The target is a DUF985 domain-containing protein from Opitutae.

Target sequence: MKSAPLSPDTHAAEEVARLLDLAPLEQEGGFFRRSAEAATILPGSARRAYSVIYFLITPAGFSAMHKLETDEVWNFHCGDTLESLRLAPGGVGKVVTLGLDLAAGETPQDVVAAGVWQGTRLRAGGRWALVSCVVAPEFRWSEFTLGDRRELTAAYPGFASEILGLTR

Starting minibinder: NEVFDELLKFIKENFEDDMDQSDLMFLFQKGKKFLKDLLAKDGSAETAEMLEKMIDYMDDFFDKGETKFDLDEFVDFFQ

Predicted starting complex, target first:
Amino acid sequence: MKSAPLSPDTHAAEEVARLLDLAPLEQEGGFFRRSAEAATILPGSARRAYSVIYFLITPAGFSAMHKLETDEVWNFHCGDTLESLRLAPGGVGKVVTLGLDLAAGETPQDVVAAGVWQGTRLRAGGRWALVSCVVAPEFRWSEFTLGDRRELTAAYPGFASEILGLTR
Amino acid sequence: NEVFDELLKFIKENFEDDMDQSDLMFLFQKGKKFLKDLLAKDGSAETAEMLEKMIDYMDDFFDKGETKFDLDEFVDFFQ
């Protein structure tokens, strides 16, 4: 077993998944696990204030275009550079680069506001990236909307190639 | 229940036996949108209740890791 900080130079994705007890995502590729949830319950509900996952992104998959009714915080821990597409209401879009090379404009942390379409994958040639994602309030499938390629391309035609690479 | 009958009609008309989990996500998302659009128009307590049940159904279905839609289970959930 390697005695070194995690990196794609020292650990294969499968080793990282084993060390963090992550489960494979059969359809989407990569590995994940729900790693924490709030002890705090929101006033007037049974809903926890947040939920957290580890997400290990590999070349075999990507975080498909989706939107949440809640905020999501991406925290980059280590690995190769991620590119994250953000499509906001009114046809506005941008790509955020997640990573540790701050001088190159990469950011280790980014907030995706509720209602913003998001999709994330490794930059070409990447081996893996490890992030944690916080959703606040806690994640619910009913608040998750999977993005349709045709609908997104029609609404955001200037991002057609990015959308193609982040949809099925 | 007229609202439920309309929702059920939509589900039946758009369901296909070979749908995978992503297809089912799209189907249920469309069902939820139908109810939200109807609620915006009619403002009724009945439509609001159906929307809440649809939300609960979606959470239950995907939390359980279900991969196959069963119409009888869907109908039972809304009772």

All structures and binding changes here were predicted by computer, and none was measured experimentally.

We began with D20R+I55V. Binder D20, in a loop, grazed the target's Q27, while I55, on the binder's third helix, packed against target S142. The variant was predicted to bind far more weakly than the starting design, which remained our template. V55 still touched S142, but R20 found no steady partner. Either the reversed charge or the smaller side chain could have been responsible.

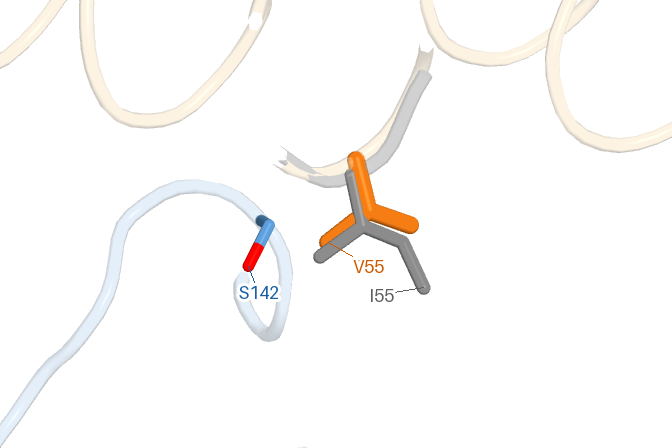
I55V beside target S142, with the old side chain in gray, the new one in orange and the target in blue. Throughout, dashed lines are the polar contacts of just the one model drawn; some don't hold up in repeat predictions, and the text doesn't count them.

D20Q+F62S changed the same loop residue along with F62, which lay on the third helix against target W141. Predicted binding was much weaker, and no reliable pose emerged. Losing an aromatic partner for the tryptophan is a plausible cause, though its effect could not be separated from that of D20Q.

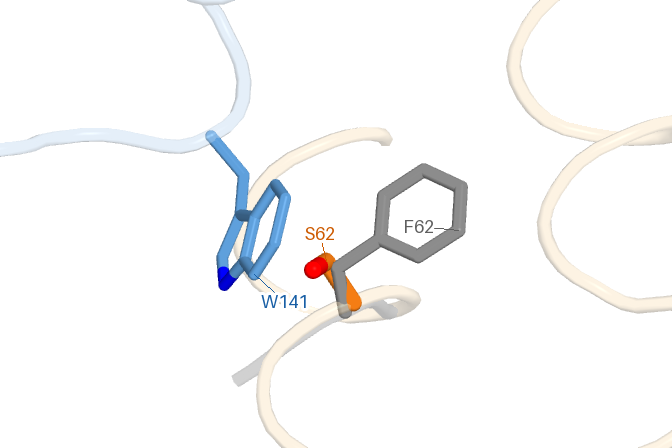
F62S and target W141, with the variant laid onto the template's pose.

D20N alone swapped the acid that brushed target Q27 for an amide of similar size. This variant was predicted to bind more weakly. N20 brushed Q27 just as before, so the contacts offered no explanation, but the negative charge may have mattered.

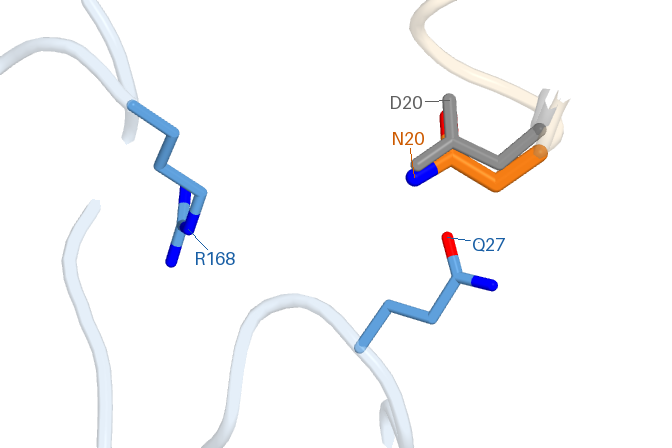
D20N with target Q27 and R168.

Next came S22R+E66K. S22, on the binder's second helix, only skimmed target Q27 and L146, and E66, in a loop, had no lasting target contact. The pair was predicted to bind more tightly and became the template. R22 packed against target L146 and R168, while K66 stayed out of contact. Arginine's reach probably extended the interface, although the charge reversal at 66 may also have contributed.

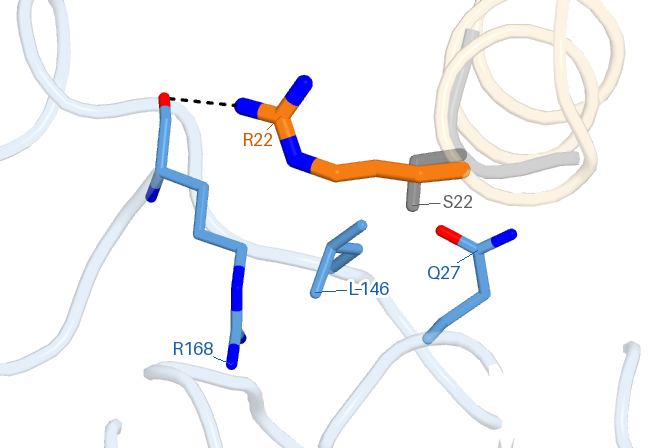
S22R with target Q27, L146 and R168.

M25W replaced a second-helix methionine that nestled against target W141 and L146. The prediction was for far weaker binding, and the binder could not be placed with confidence. A rigid indole may not fit where a slender, flexible chain did.

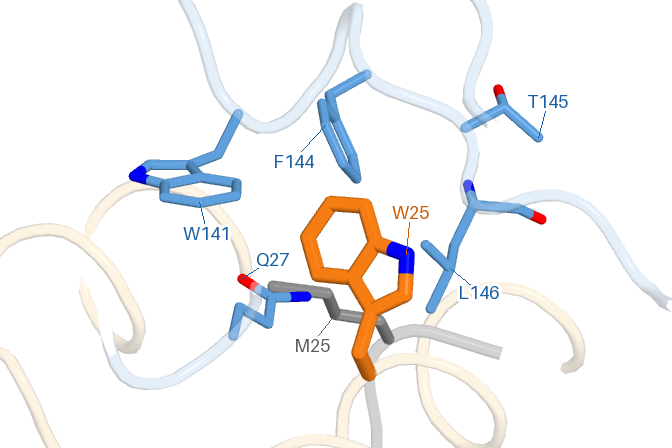
M25W among target Q27, W141, F144, T145 and L146.

In Q29R+F62Q, the outgoing Q29, on the second helix, had packed against target T145 and L146 and hydrogen-bonded to the L146 backbone, while F62 had leaned on target W141. This variant was expected to bind much more weakly. The pose shifted: R29 touched target F144 and L146 without that hydrogen bond, and Q62 bonded to the backbone of target F139 and W141. Binder R22 left L146 and R168 for target E28 and W141, and binder M25 lost L146. Either substitution could have unseated the binder.

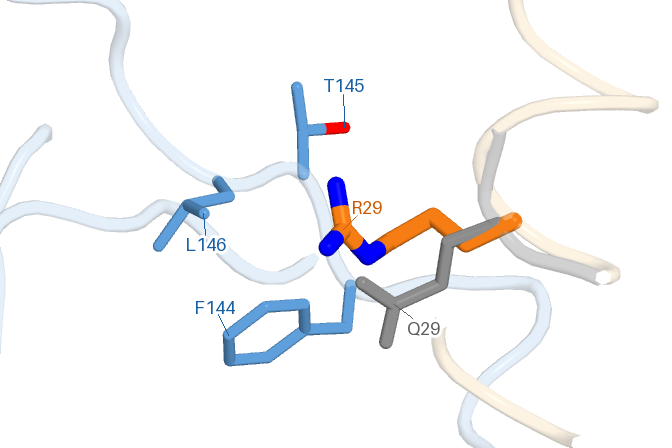
Q29R with target F144, T145 and L146, the old binder laid onto the new pose.

D59Y altered a third-helix aspartate that touched target R140 and hydrogen-bonded to the backbone of W141 and S142, as well as to the serine's side chain. Binding was predicted to weaken sharply, with no trustworthy pose. A compact carboxylate can accept several hydrogen bonds at once, an arrangement that tyrosine presumably could not reproduce.

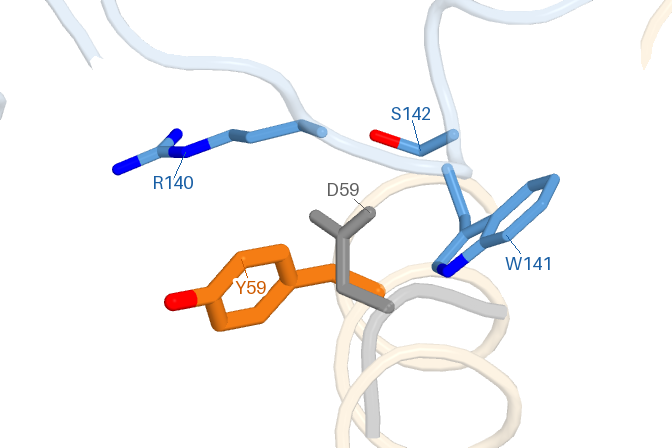
D59Y with target R140, W141 and S142.

With D20Y, an aromatic ring took the place of the loop aspartate at the edge of target Q27. It was predicted to bind far more weakly. Y20 still only grazed Q27, but the pose moved and binder D59 lost touch with target R140. Every replacement of D20 had removed its charge, which may have mattered more than its faint contact suggested.

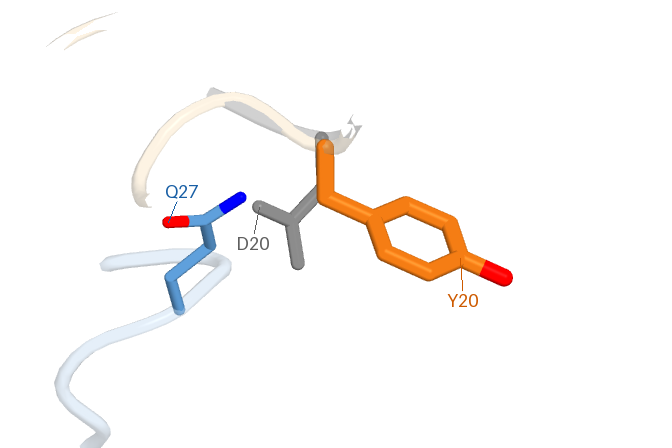
D20Y beside target Q27.

R22F exchanged the arginine lying against target L146 and R168 for phenylalanine. Much weaker binding was predicted. Yet F22 kept those neighbors and added target E28 and A64, and binder D20 gained a salt bridge to R168. The contacts did not explain the loss; perhaps this partly charged patch was poorly suited to a nonpolar ring.

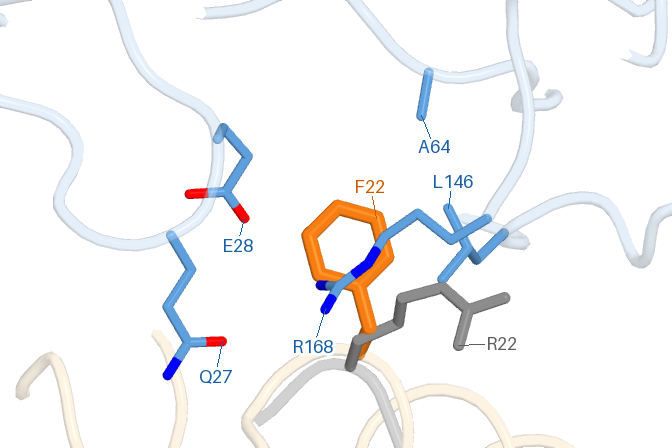
R22F with target Q27, E28, A64, L146 and R168.

M58S shortened a third-helix residue that rested on target S142. Relative to the template, predicted binding fell steeply. S58 made no steady target contact, binder K32 lost its salt bridge to target E69 and its hydrogen bond to the S142 backbone, and binder D59 lost R140. The methionine's bulk probably helped hold these polar groups in position.

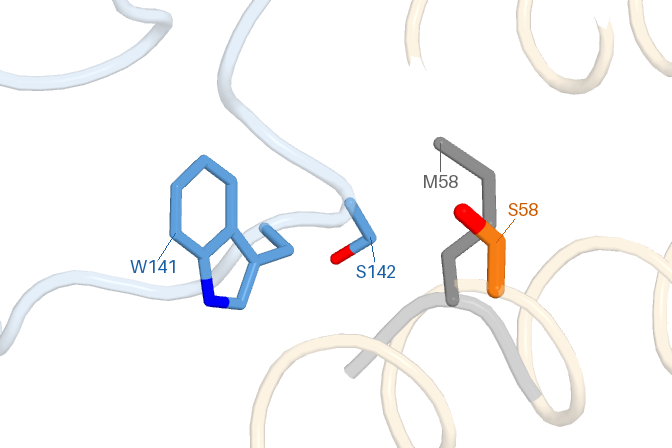
M58S with target W141 and S142.

M25D+D63W changed the methionine against target W141 and L146, together with a third-helix aspartate that scarcely reached W141. The variant was predicted to bind far more weakly and had no dependable pose. Burying a charge among hydrophobic residues would be costly, but the added tryptophan might also have interfered.

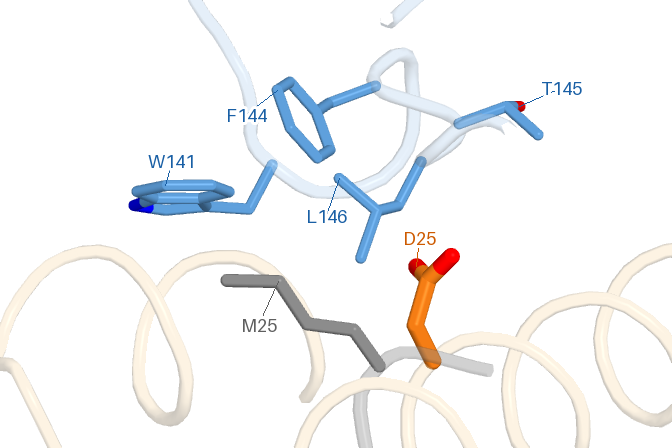
M25D among target W141, F144, T145 and L146.

I55Q put a polar side chain where isoleucine had packed against target S142. Tighter binding was predicted, and this variant became the template. Q55 kept the S142 contact, and salt bridges appeared elsewhere, from binder K36 to target E69 and from binder D56 and D59 to target R140. Glutamine, unbranched near the backbone unlike isoleucine or valine, may have let the helices settle more favorably against this polar surface.

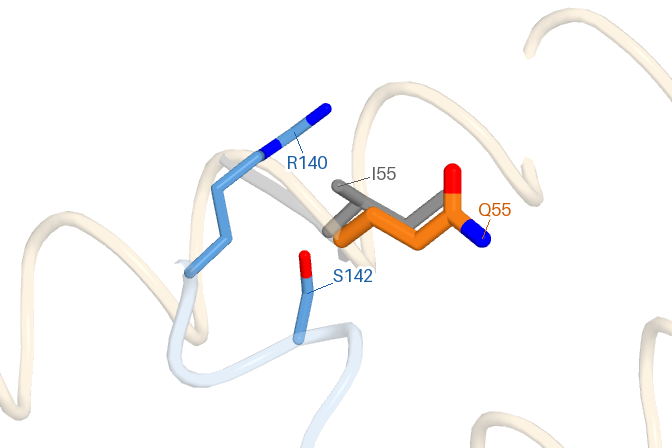
I55Q with target R140 and S142.

R22T+F26K involved two second-helix residues: R22, against target L146 and R168, and F26, which covered target L146, G147 and D148. The pair was predicted to bind more weakly. T22 barely reached target Q27 and L146, K26 formed a salt bridge with D148, and binder Q29 gained a hydrogen bond to the target's F144 backbone. These polar gains apparently did not repay the packing lost at 22 and 26.

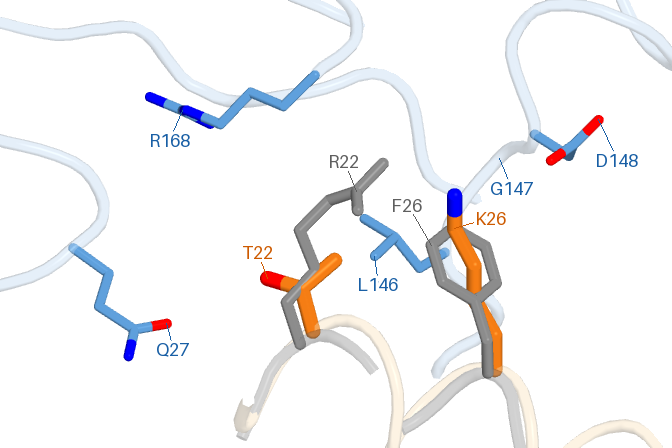
F26K and R22T with target Q27, L146, G147, D148 and R168.

M25I+D59V replaced the methionine on target W141 and L146, and the aspartate that bridged to R140 and hydrogen-bonded to W141 and S142. Predicted binding dropped a long way. I25 kept its hydrophobic partners and added target F144, whereas V59 merely touched S142. Binder K32 and K36 lost target E69, and binder M58 lost S142. The dismantled polar network seemed the likelier cause, though neither substitution was tested alone.

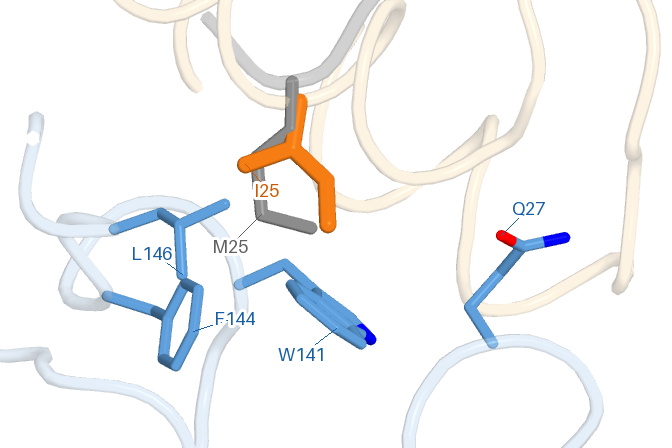
M25I with target Q27, W141, F144 and L146.

Q21V changed a second-helix glutamine in glancing contact with target Q27. It was predicted to bind about as tightly as the template, and was not carried forward. V21 did pack against Q27, but this peripheral contact seemed to add little.

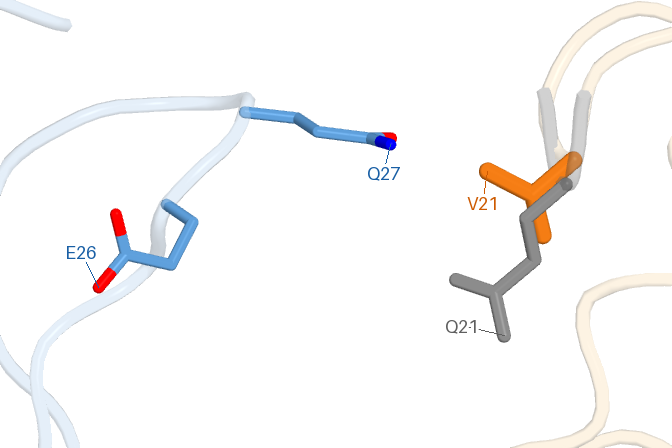
Q21V with target E26 and Q27.

K32L+D59Q removed the second-helix lysine linking target E69 and the S142 backbone, along with the aspartate holding target R140, W141 and S142. The result was far weaker predicted binding. L32 simply packed on S142. Q59 kept contact with R140 and a hydrogen bond to the W141 backbone, but lost the salt bridge and the bonds to S142. A new hydrogen bond from binder D63 to W141 apparently could not make up for the missing charged pairs.

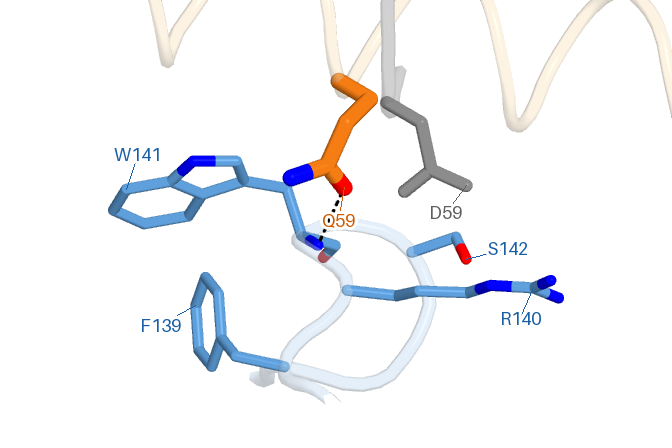
D59Q with target F139, R140, W141 and S142.

F62V trimmed the ring that lay against target W141 to a small hydrophobic side chain. This variant was predicted to bind much more weakly. V62 still touched W141, but the pose shifted and binder M25 lost target L146. Together with the serine and glutamine variants, this suggested that a broad aromatic surface at 62 helped seat the binder.

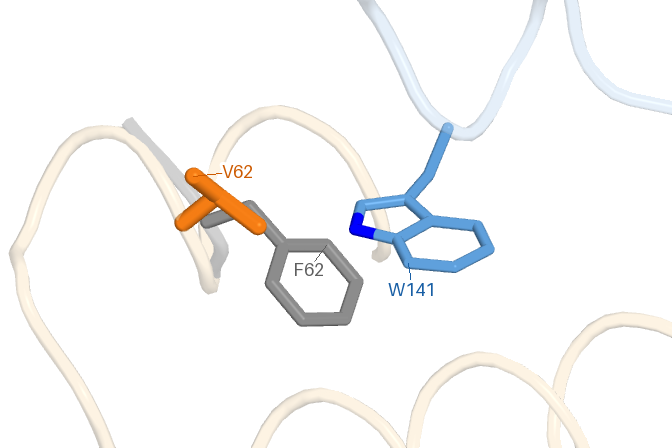
F62V and target W141, with the old binder laid onto the new pose.

The best design carried S22R+I55Q+E66K. It had a confidently modelled interface and was predicted to bind far more tightly than the starting design.

Final minibinder: NEVFDELLKFIKENFEDDMDQRDLMFLFQKGKKFLKDLLAKDGSAETAEMLEKMQDYMDDFFDKGKTKFDLDEFVDFFQ

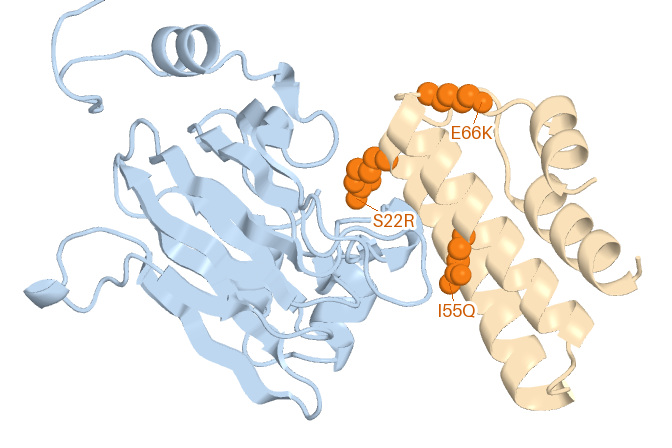
The final complex, with the target in pale blue, the binder in pale orange and the substituted side chains as orange spheres.

So what did this target want? The predictions favored hydrophobic cover for its W141 and L146, supplied by a flexible methionine at binder position 25 and phenylalanines at 26 and 62. Binder R22 extended that cover toward target R168, and Q29 hydrogen-bonded to the L146 backbone, though the evidence for F26 and Q29 came only from paired substitutions.

Around target S142, the predictions favored a compact acid at binder position 59, methionine's bulk at 58 and glutamine at 55. Complementary charges flanked this site, with binder K32 and K36 facing target E69, and binder D56 and D59 facing target R140.

The predictions argued against shrinking binder residues 58 or 62, putting a bulky ring at 22, 25 or 59, or replacing D20, however little it appeared to touch. Extra contacts alone did not ensure tighter predicted binding, and the favored variants added theirs while keeping the hydrophobic cover and polar network intact.